The target was UPF0215 protein DRN14_05290, from Candidatus Thermoplasmatota: MAVKRHLRALGVDDAPFRRGQGECTLVGVLVRAPSYVEGFVLGRVSVDGEDATGEIARMANSRIGRVANVIMVNGVAVAGLNVVDLRGLSRLTGRPVISVSKNRPRRGLFLRALKKVPRWEERWRLIEDLETVEIDGLYVHPVGLGIEDLRKVIENFQFRGKYPEPLRIAHLLARALVMGESKG

The starting binder was a nanobody: QVQLQESGGGLVQAGGSLRLSCAASGHTFSNYAMGWFRQAPGKEREFVGAIRRSDGGTSYADSVKDRFTISRDNAKNTVYLEMNNLKPEDTAVYYCAALLFGYINLSIEERYNYWGQGTQVTVSS

The predicted pose of the binder on its target:
Amino acid sequence: MAVKRHLRALGVDDAPFRRGQGECTLVGVLVRAPSYVEGFVLGRVSVDGEDATGEIARMANSRIGRVANVIMVNGVAVAGLNVVDLRGLSRLTGRPVISVSKNRPRRGLFLRALKKVPRWEERWRLIEDLETVEIDGLYVHPVGLGIEDLRKVIENFQFRGKYPEPLRIAHLLARALVMGESKG
Amino acid sequence: QVQLQESGGGLVQAGGSLRLSCAASGHTFSNYAMGWFRQAPGKEREFVGAIRRSDGGTSYADSVKDRFTISRDNAKNTVYLEMNNLKPEDTAVYYCAALLFGYINLSIEERYNYWGQGTQVTVSS
């Protein structure tokens, strides 16, 4: 019996961390559309560091992550100001990358915060010219996808709400790993 | 929903040539990378080669490099596998598969979203 294979995404989010902690856990959740969890992969990055792109690429190229068709990241930075090079991530993994935010980007506030960390100009260059596409009240930065494909991908991973399931589940798991339970 | 149908399999003598076709229906063919896989009796399915959604990039398994060529005809929604200098070890069921959003390392079988039912190729000595 031939089994129909559905679209898969790796959703990546960071876990809560304390001030001064230095290191932050990343969670990757492999989801078969719309919401079936197929596995998890963890990562570690420096808070406000510059290693998020490389670590997410490692997670996406792991045994669990390598089967994903698309990589989704919660926002353009993880672990504070550890900016994700979305184009670089797409090159390193050979897959489209989608950054998703629930809120309209506040670029001025982000830039002011960024100026407080080393190499802020290089970090800003990674995000300053990203296009933002509004879909279903979400603010999305796609790399390696045209608009029609982007809409289909987002829609395929919506289950009970508009926020993509890979990112919703990654958020829940990331909180549970640190707090002992998630807020539903 | 993509449906894929392989054709062109059969019996051929060692050293001979054969051309497999894979017709796609239900979707715009040009949006997919297309791959060929094969499974010999008693063995796991293995990568043969693939062609990117643009008409440029191909990659091949080492065992078939320089003997097999993949091409695509977007007007006919068809991908081809031209097999030359065939050997008995090429005997297998050959599968066509379609991959959304693949740019690098097209050999990862688990990424492929749609599969044909396969066509038998038998190479006699």

We numbered each chain sequentially, without an antibody scheme. All structures and binding effects here were model predictions, and experiments might show something different.

The site combined target loops around L7, V67 and P96 with a helix carrying D149 and V153. The binder met it through CDR3, whose residues at 100, 101, 103, 104, 110, 111 and 113 made a mixture of packing contacts and hydrogen bonds.

## Variant 1

The predicted outcome of I108A+Y114V for target engagement was a large loss. These CDR3 residues had only grazed target R66 and K4, respectively, and the variant could not be placed reliably. Such light contacts did not explain the loss, and we kept the starting design.

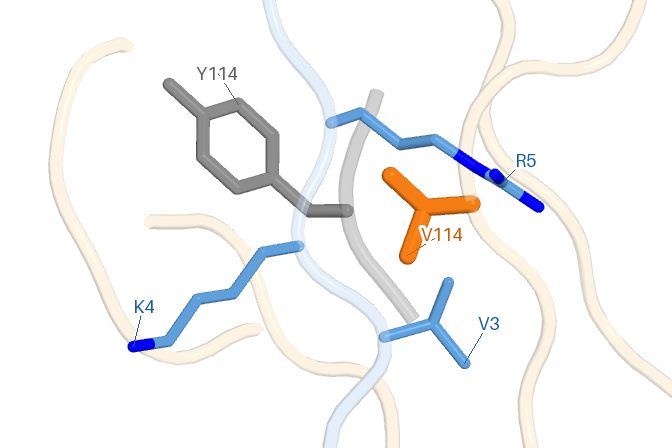
Y114V beside target V3, K4 and R5, with the old side chain gray, the new one orange and target residues blue. Only one of the repeated predictions is pictured each time, with dashes for its possible hydrogen bonds; the text goes by what most predictions agree on, which may be fewer bonds.

## Variant 2

N113G was predicted to make the binder far less potent than the working design. Binder N113 had hydrogen-bonded to target N69 and, backbone to backbone, to R5. Glycine removed the amide and added flexibility, which could have undermined both interactions. No dependable binding position emerged.

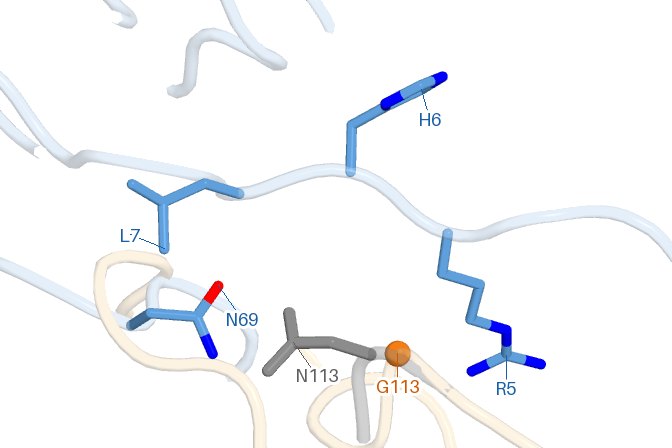
N113G, laid onto the earlier pose, with target R5, H6, L7 and N69.

## Variant 3

For E110W+R111D, the prediction was a large loss of affinity. Binder E110 had rested on target V67. Binder R111 had lain against target V67 and R95 and hydrogen-bonded to N69 and the R66 backbone. Aspartate might have seemed a better neighbor for positive R95, but it lacked arginine's reach. With the pose uncertain, neither change could be singled out.

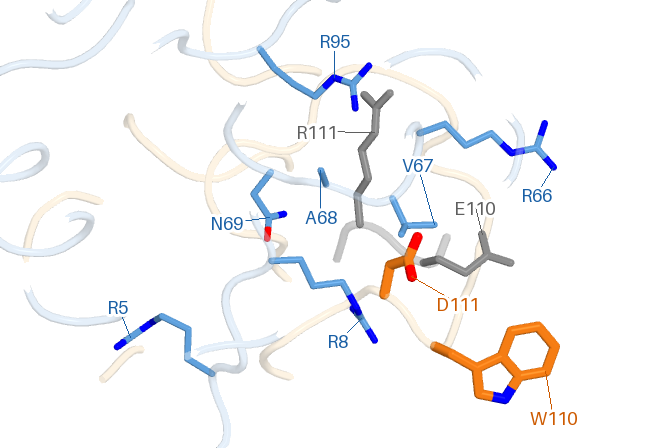
E110W+R111D with target R66, V67, N69 and R95.

## Variant 4

The modelled effect of L99S+I108W on engagement was a steep decline. In CDR3, L99 had just brushed target N69, and I108 target R66. The variant had no reliable placement. Perhaps these residues helped shape the loop, since their contacts offered little explanation.

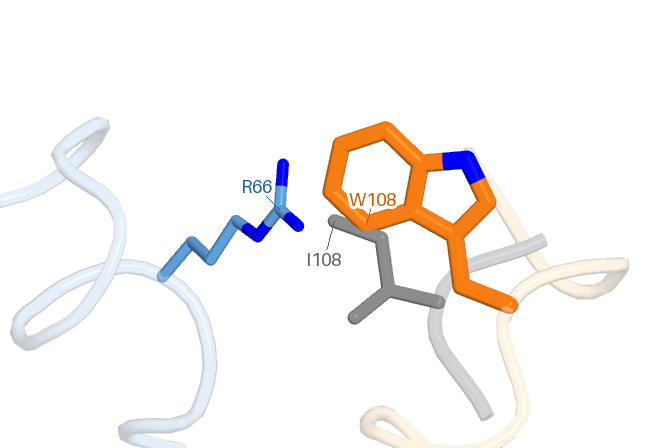
I108W beside target R66.

## Variant 5

T28R+S30R was expected to make the binder more potent. Neither CDR1 position had held a steady target contact. Now binder R28 formed a salt bridge with E148 on a target helix, R30 remained unengaged, and framework W115 settled against target V3. Positive charge plausibly suited this acidic patch, though neither change was tested alone. Both entered the working design.

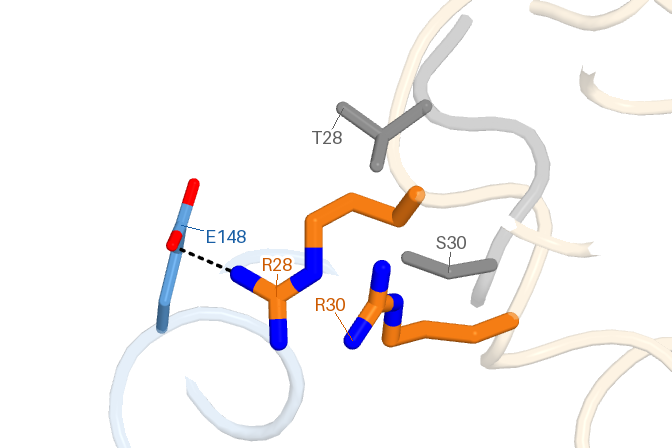
T28R+S30R near target E148.

## Variant 6

For Y103E+R111I, computed affinity fell sharply. Binder Y103 had lain along target G94, R95 and P96 and hydrogen-bonded to the G144 backbone. Glutamate offered less nonpolar surface there, while isoleucine at 111 could not reproduce arginine's side-chain hydrogen bonding. Either might have contributed, and the binding position was unresolved.

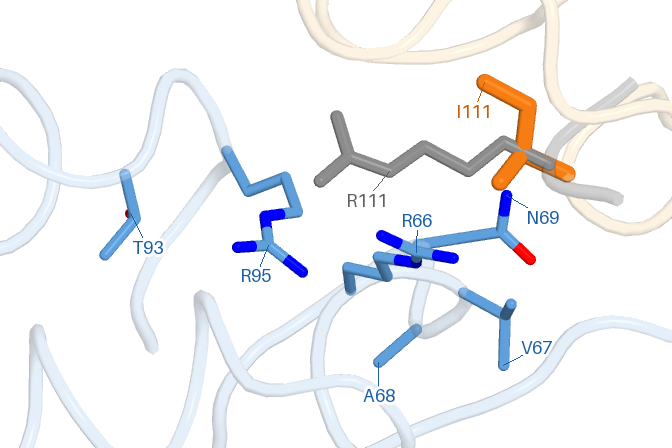
R111I with target R66, V67, N69 and R95.

## Variant 7

The predicted result of Y103N+I104R for engagement was a major loss. Binder I104 had packed against target T93 and G94, next to Y103. Two largely nonpolar side chains became polar or charged, probably a poor match for that stretch, although the model gave no trustworthy arrangement.

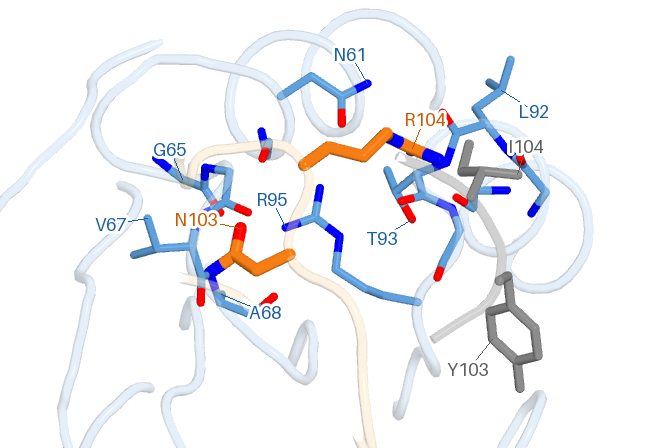
Y103N+I104R, laid onto the earlier pose, with target residues including T93, G94 and R95.

## Variant 8

F101Y+R111N was predicted to leave the binder much less potent. Binder F101 had nestled among target V70, P96, L145, D149 and V153, a mostly hydrophobic pocket where a hydroxyl could be costly to bury. Asparagine also shortened the side chain at 111. The placement was doubtful, and the two effects were inseparable.

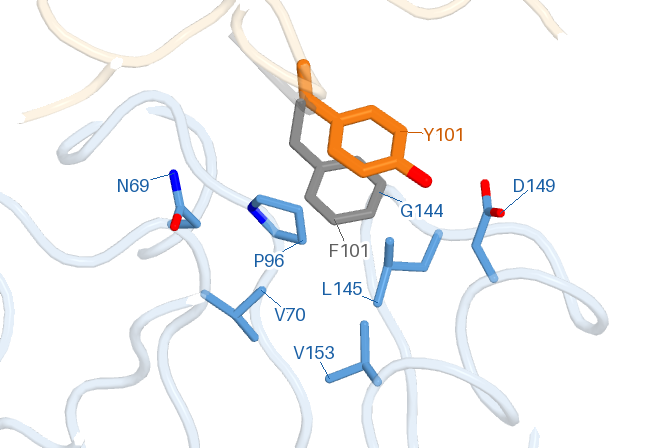
F101Y, laid onto the earlier pose, among target V70, P96, L145, D149 and V153.

## Variant 9

For I104R alone, the prediction was a large drop in affinity, with no dependable pose. Where isoleucine had met target T93 and G94, a long positive side chain may have been crowded, or repelled by nearby target R95. This change could have sufficed to explain variant 7, leaving Y103N unjudged.

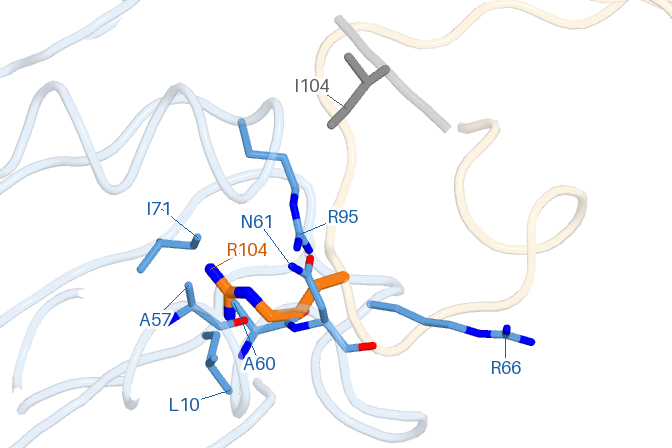
I104R, laid onto the earlier pose, with target residues including R66 and R95.

## Variant 10

The predicted outcome of F29Y for engagement was an improvement. Binder F29 had made no lasting contact, but tyrosine packed against target D149 and K152 and hydrogen-bonded to N156. Its hydroxyl apparently helped seat CDR1 on this polar helix: the binder backbone now bonded to target K152 through R28, and to D149 through R30 and N31. In the framework, W115 left target V3, and R45 no longer sat near like-charged target R5. We carried F29Y forward.

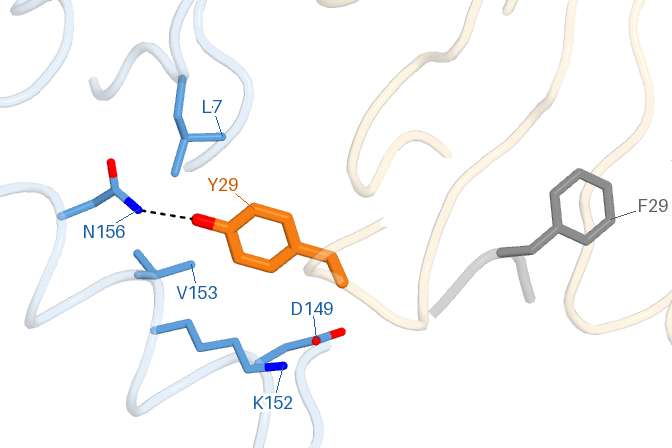
F29Y, with the old binder laid onto the new pose, beside target D149, K152 and N156.

## Variant 11

L99V+F101K was expected to render the binder far less potent. Binder L99 had scarcely reached target N69, whereas F101 had filled the pocket lined by target L7, V70, P96, L145 and V153. Burying a lysine there seemed the likelier problem, even with target D149 nearby, but it was not isolated and the pose was unreliable.

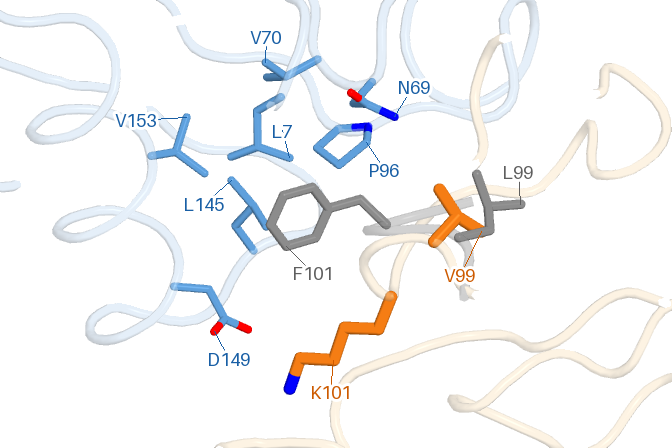
L99V+F101K with target L7, N69, V70, P96, L145, D149 and V153.

## Variant 12

For R111V+N113Y, modelled affinity dropped greatly. Binder R111 and N113 had both hydrogen-bonded to target N69, and to the backbone of R66 and R5, respectively. Short valine and bulky tyrosine probably disturbed that network, though no convincing placement was available to show how.

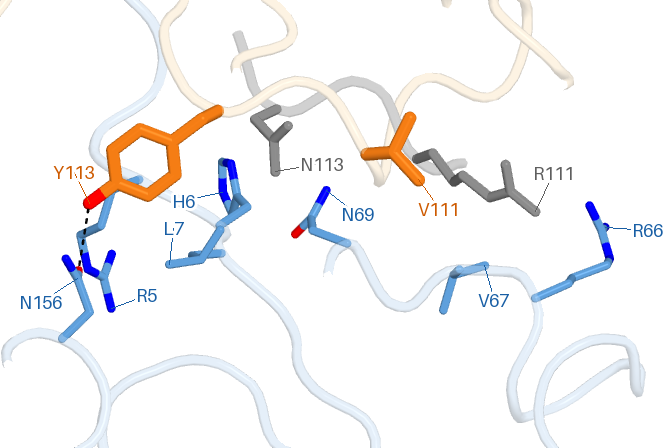
R111V+N113Y with target R5, R66, V67 and N69.

## Variant 13

The computed effect of R30Y+Y112K on engagement was a large loss. Binder R30 had bonded to target D149 through its backbone, and Y112 had only skimmed target R5. The pair removed a positive charge near acidic target residues and added one near a basic residue. Both moves were plausibly unfavorable, but the pose remained uncertain.

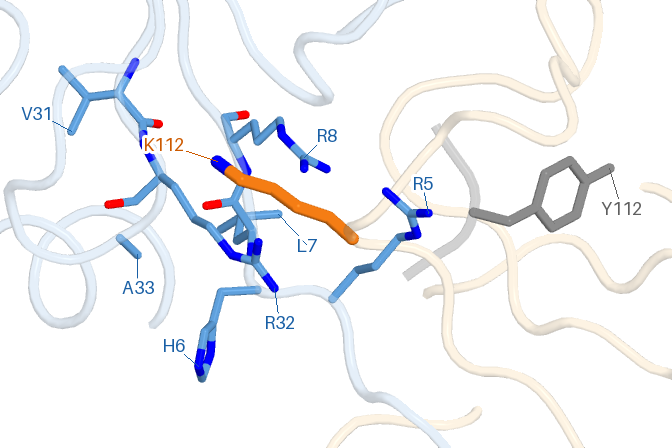
Y112K, laid onto the earlier pose, with target R5, H6, L7 and R8.

## Variant 14

Y103L+I104G was predicted to make the binder more potent. By now, binder Y103 had been hydrogen-bonding to target S90, G94 and R95. Leucine gave up those bonds and packed against target R95, P96 and G144. At 104, glycine lost isoleucine's packing on target T93 and G94 but took over the backbone bond to G94. Its flexibility may have let the loop fit more closely, although the credit belonged to the pair. Both joined the working design.

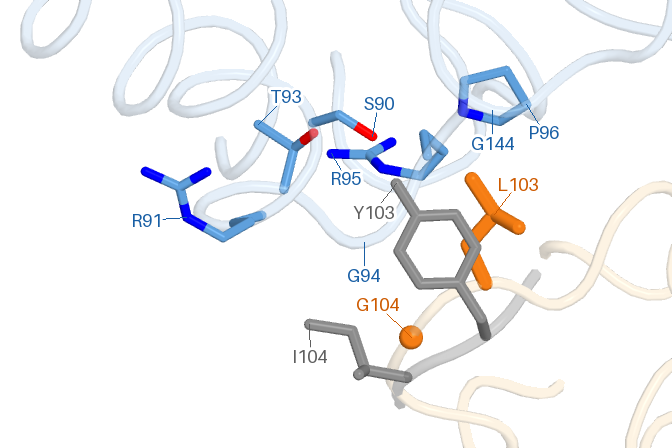
Y103L+I104G with target S90, T93, G94, R95, P96 and G144.

## Variant 15

For R28E+L103D, the prediction was a large loss of affinity, and the binder shifted. Binder E28 formed a salt bridge with target K152, replacing R28's backbone bond. Binder D103 bonded to the target G94 backbone but lost leucine's packing. Binder I108 and E110 gained contacts with target R66 and R8, respectively, while Y29 lost its hold on the helix. The new contacts apparently could not compensate, and we kept the working design.

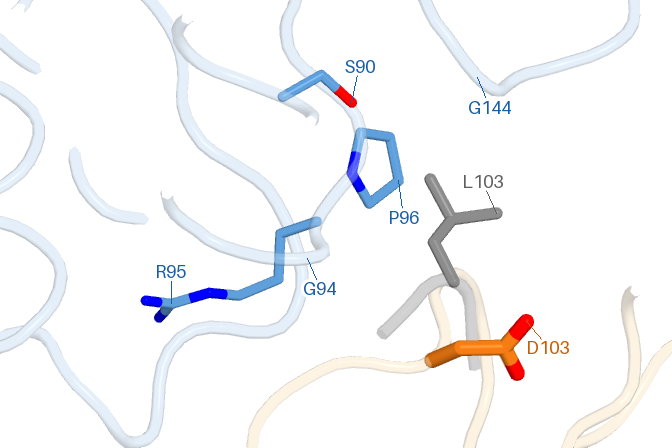
L103D with target S90, G94, R95, P96 and G144.

## What the predictions favored

The best design was variant 14, carrying T28R+F29Y+S30R+Y103L+I104G: QVQLQESGGGLVQAGGSLRLSCAASGHRYRNYAMGWFRQAPGKEREFVGAIRRSDGGTSYADSVKDRFTISRDNAKNTVYLEMNNLKPEDTAVYYCAALLFGLGNLSIEERYNYWGQGTQVTVSS

It had a confidently modelled interface and was predicted to bind far better than the start. Here it was binder R30 that formed the salt bridge with target E148.

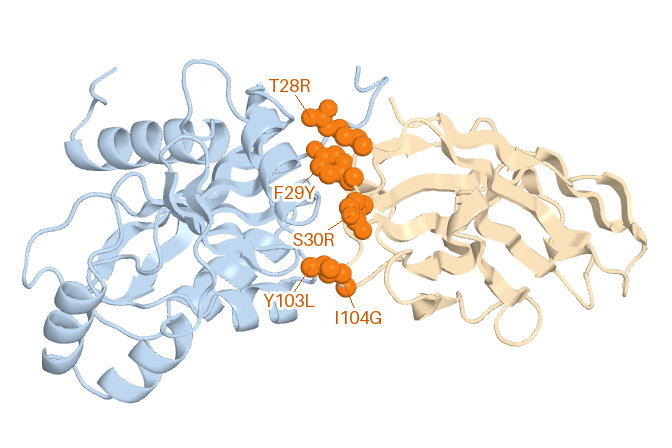
The final complex, with the target pale blue, the binder pale orange and the changed side chains as orange spheres.

In CDR3, the predictions favored hydrophobic residues at binder positions 100 and 101, with phenylalanine in the pocket, and nonpolar leucine at 103 paired with glycine at 104. They favored keeping E110 against target R66 and V67, long R111 for packing and hydrogen bonding, and the amide of N113 near target N69. In CDR1, they favored tyrosine at 29, flanked by arginines, against the target helix from E148 to N156.

They argued most directly against glycine at binder position 113 and arginine at 104. Paired changes also cautioned against charge at 101, small polar or acidic residues at 103, replacing R111, and treating lightly touching CDR3 residues as free to change.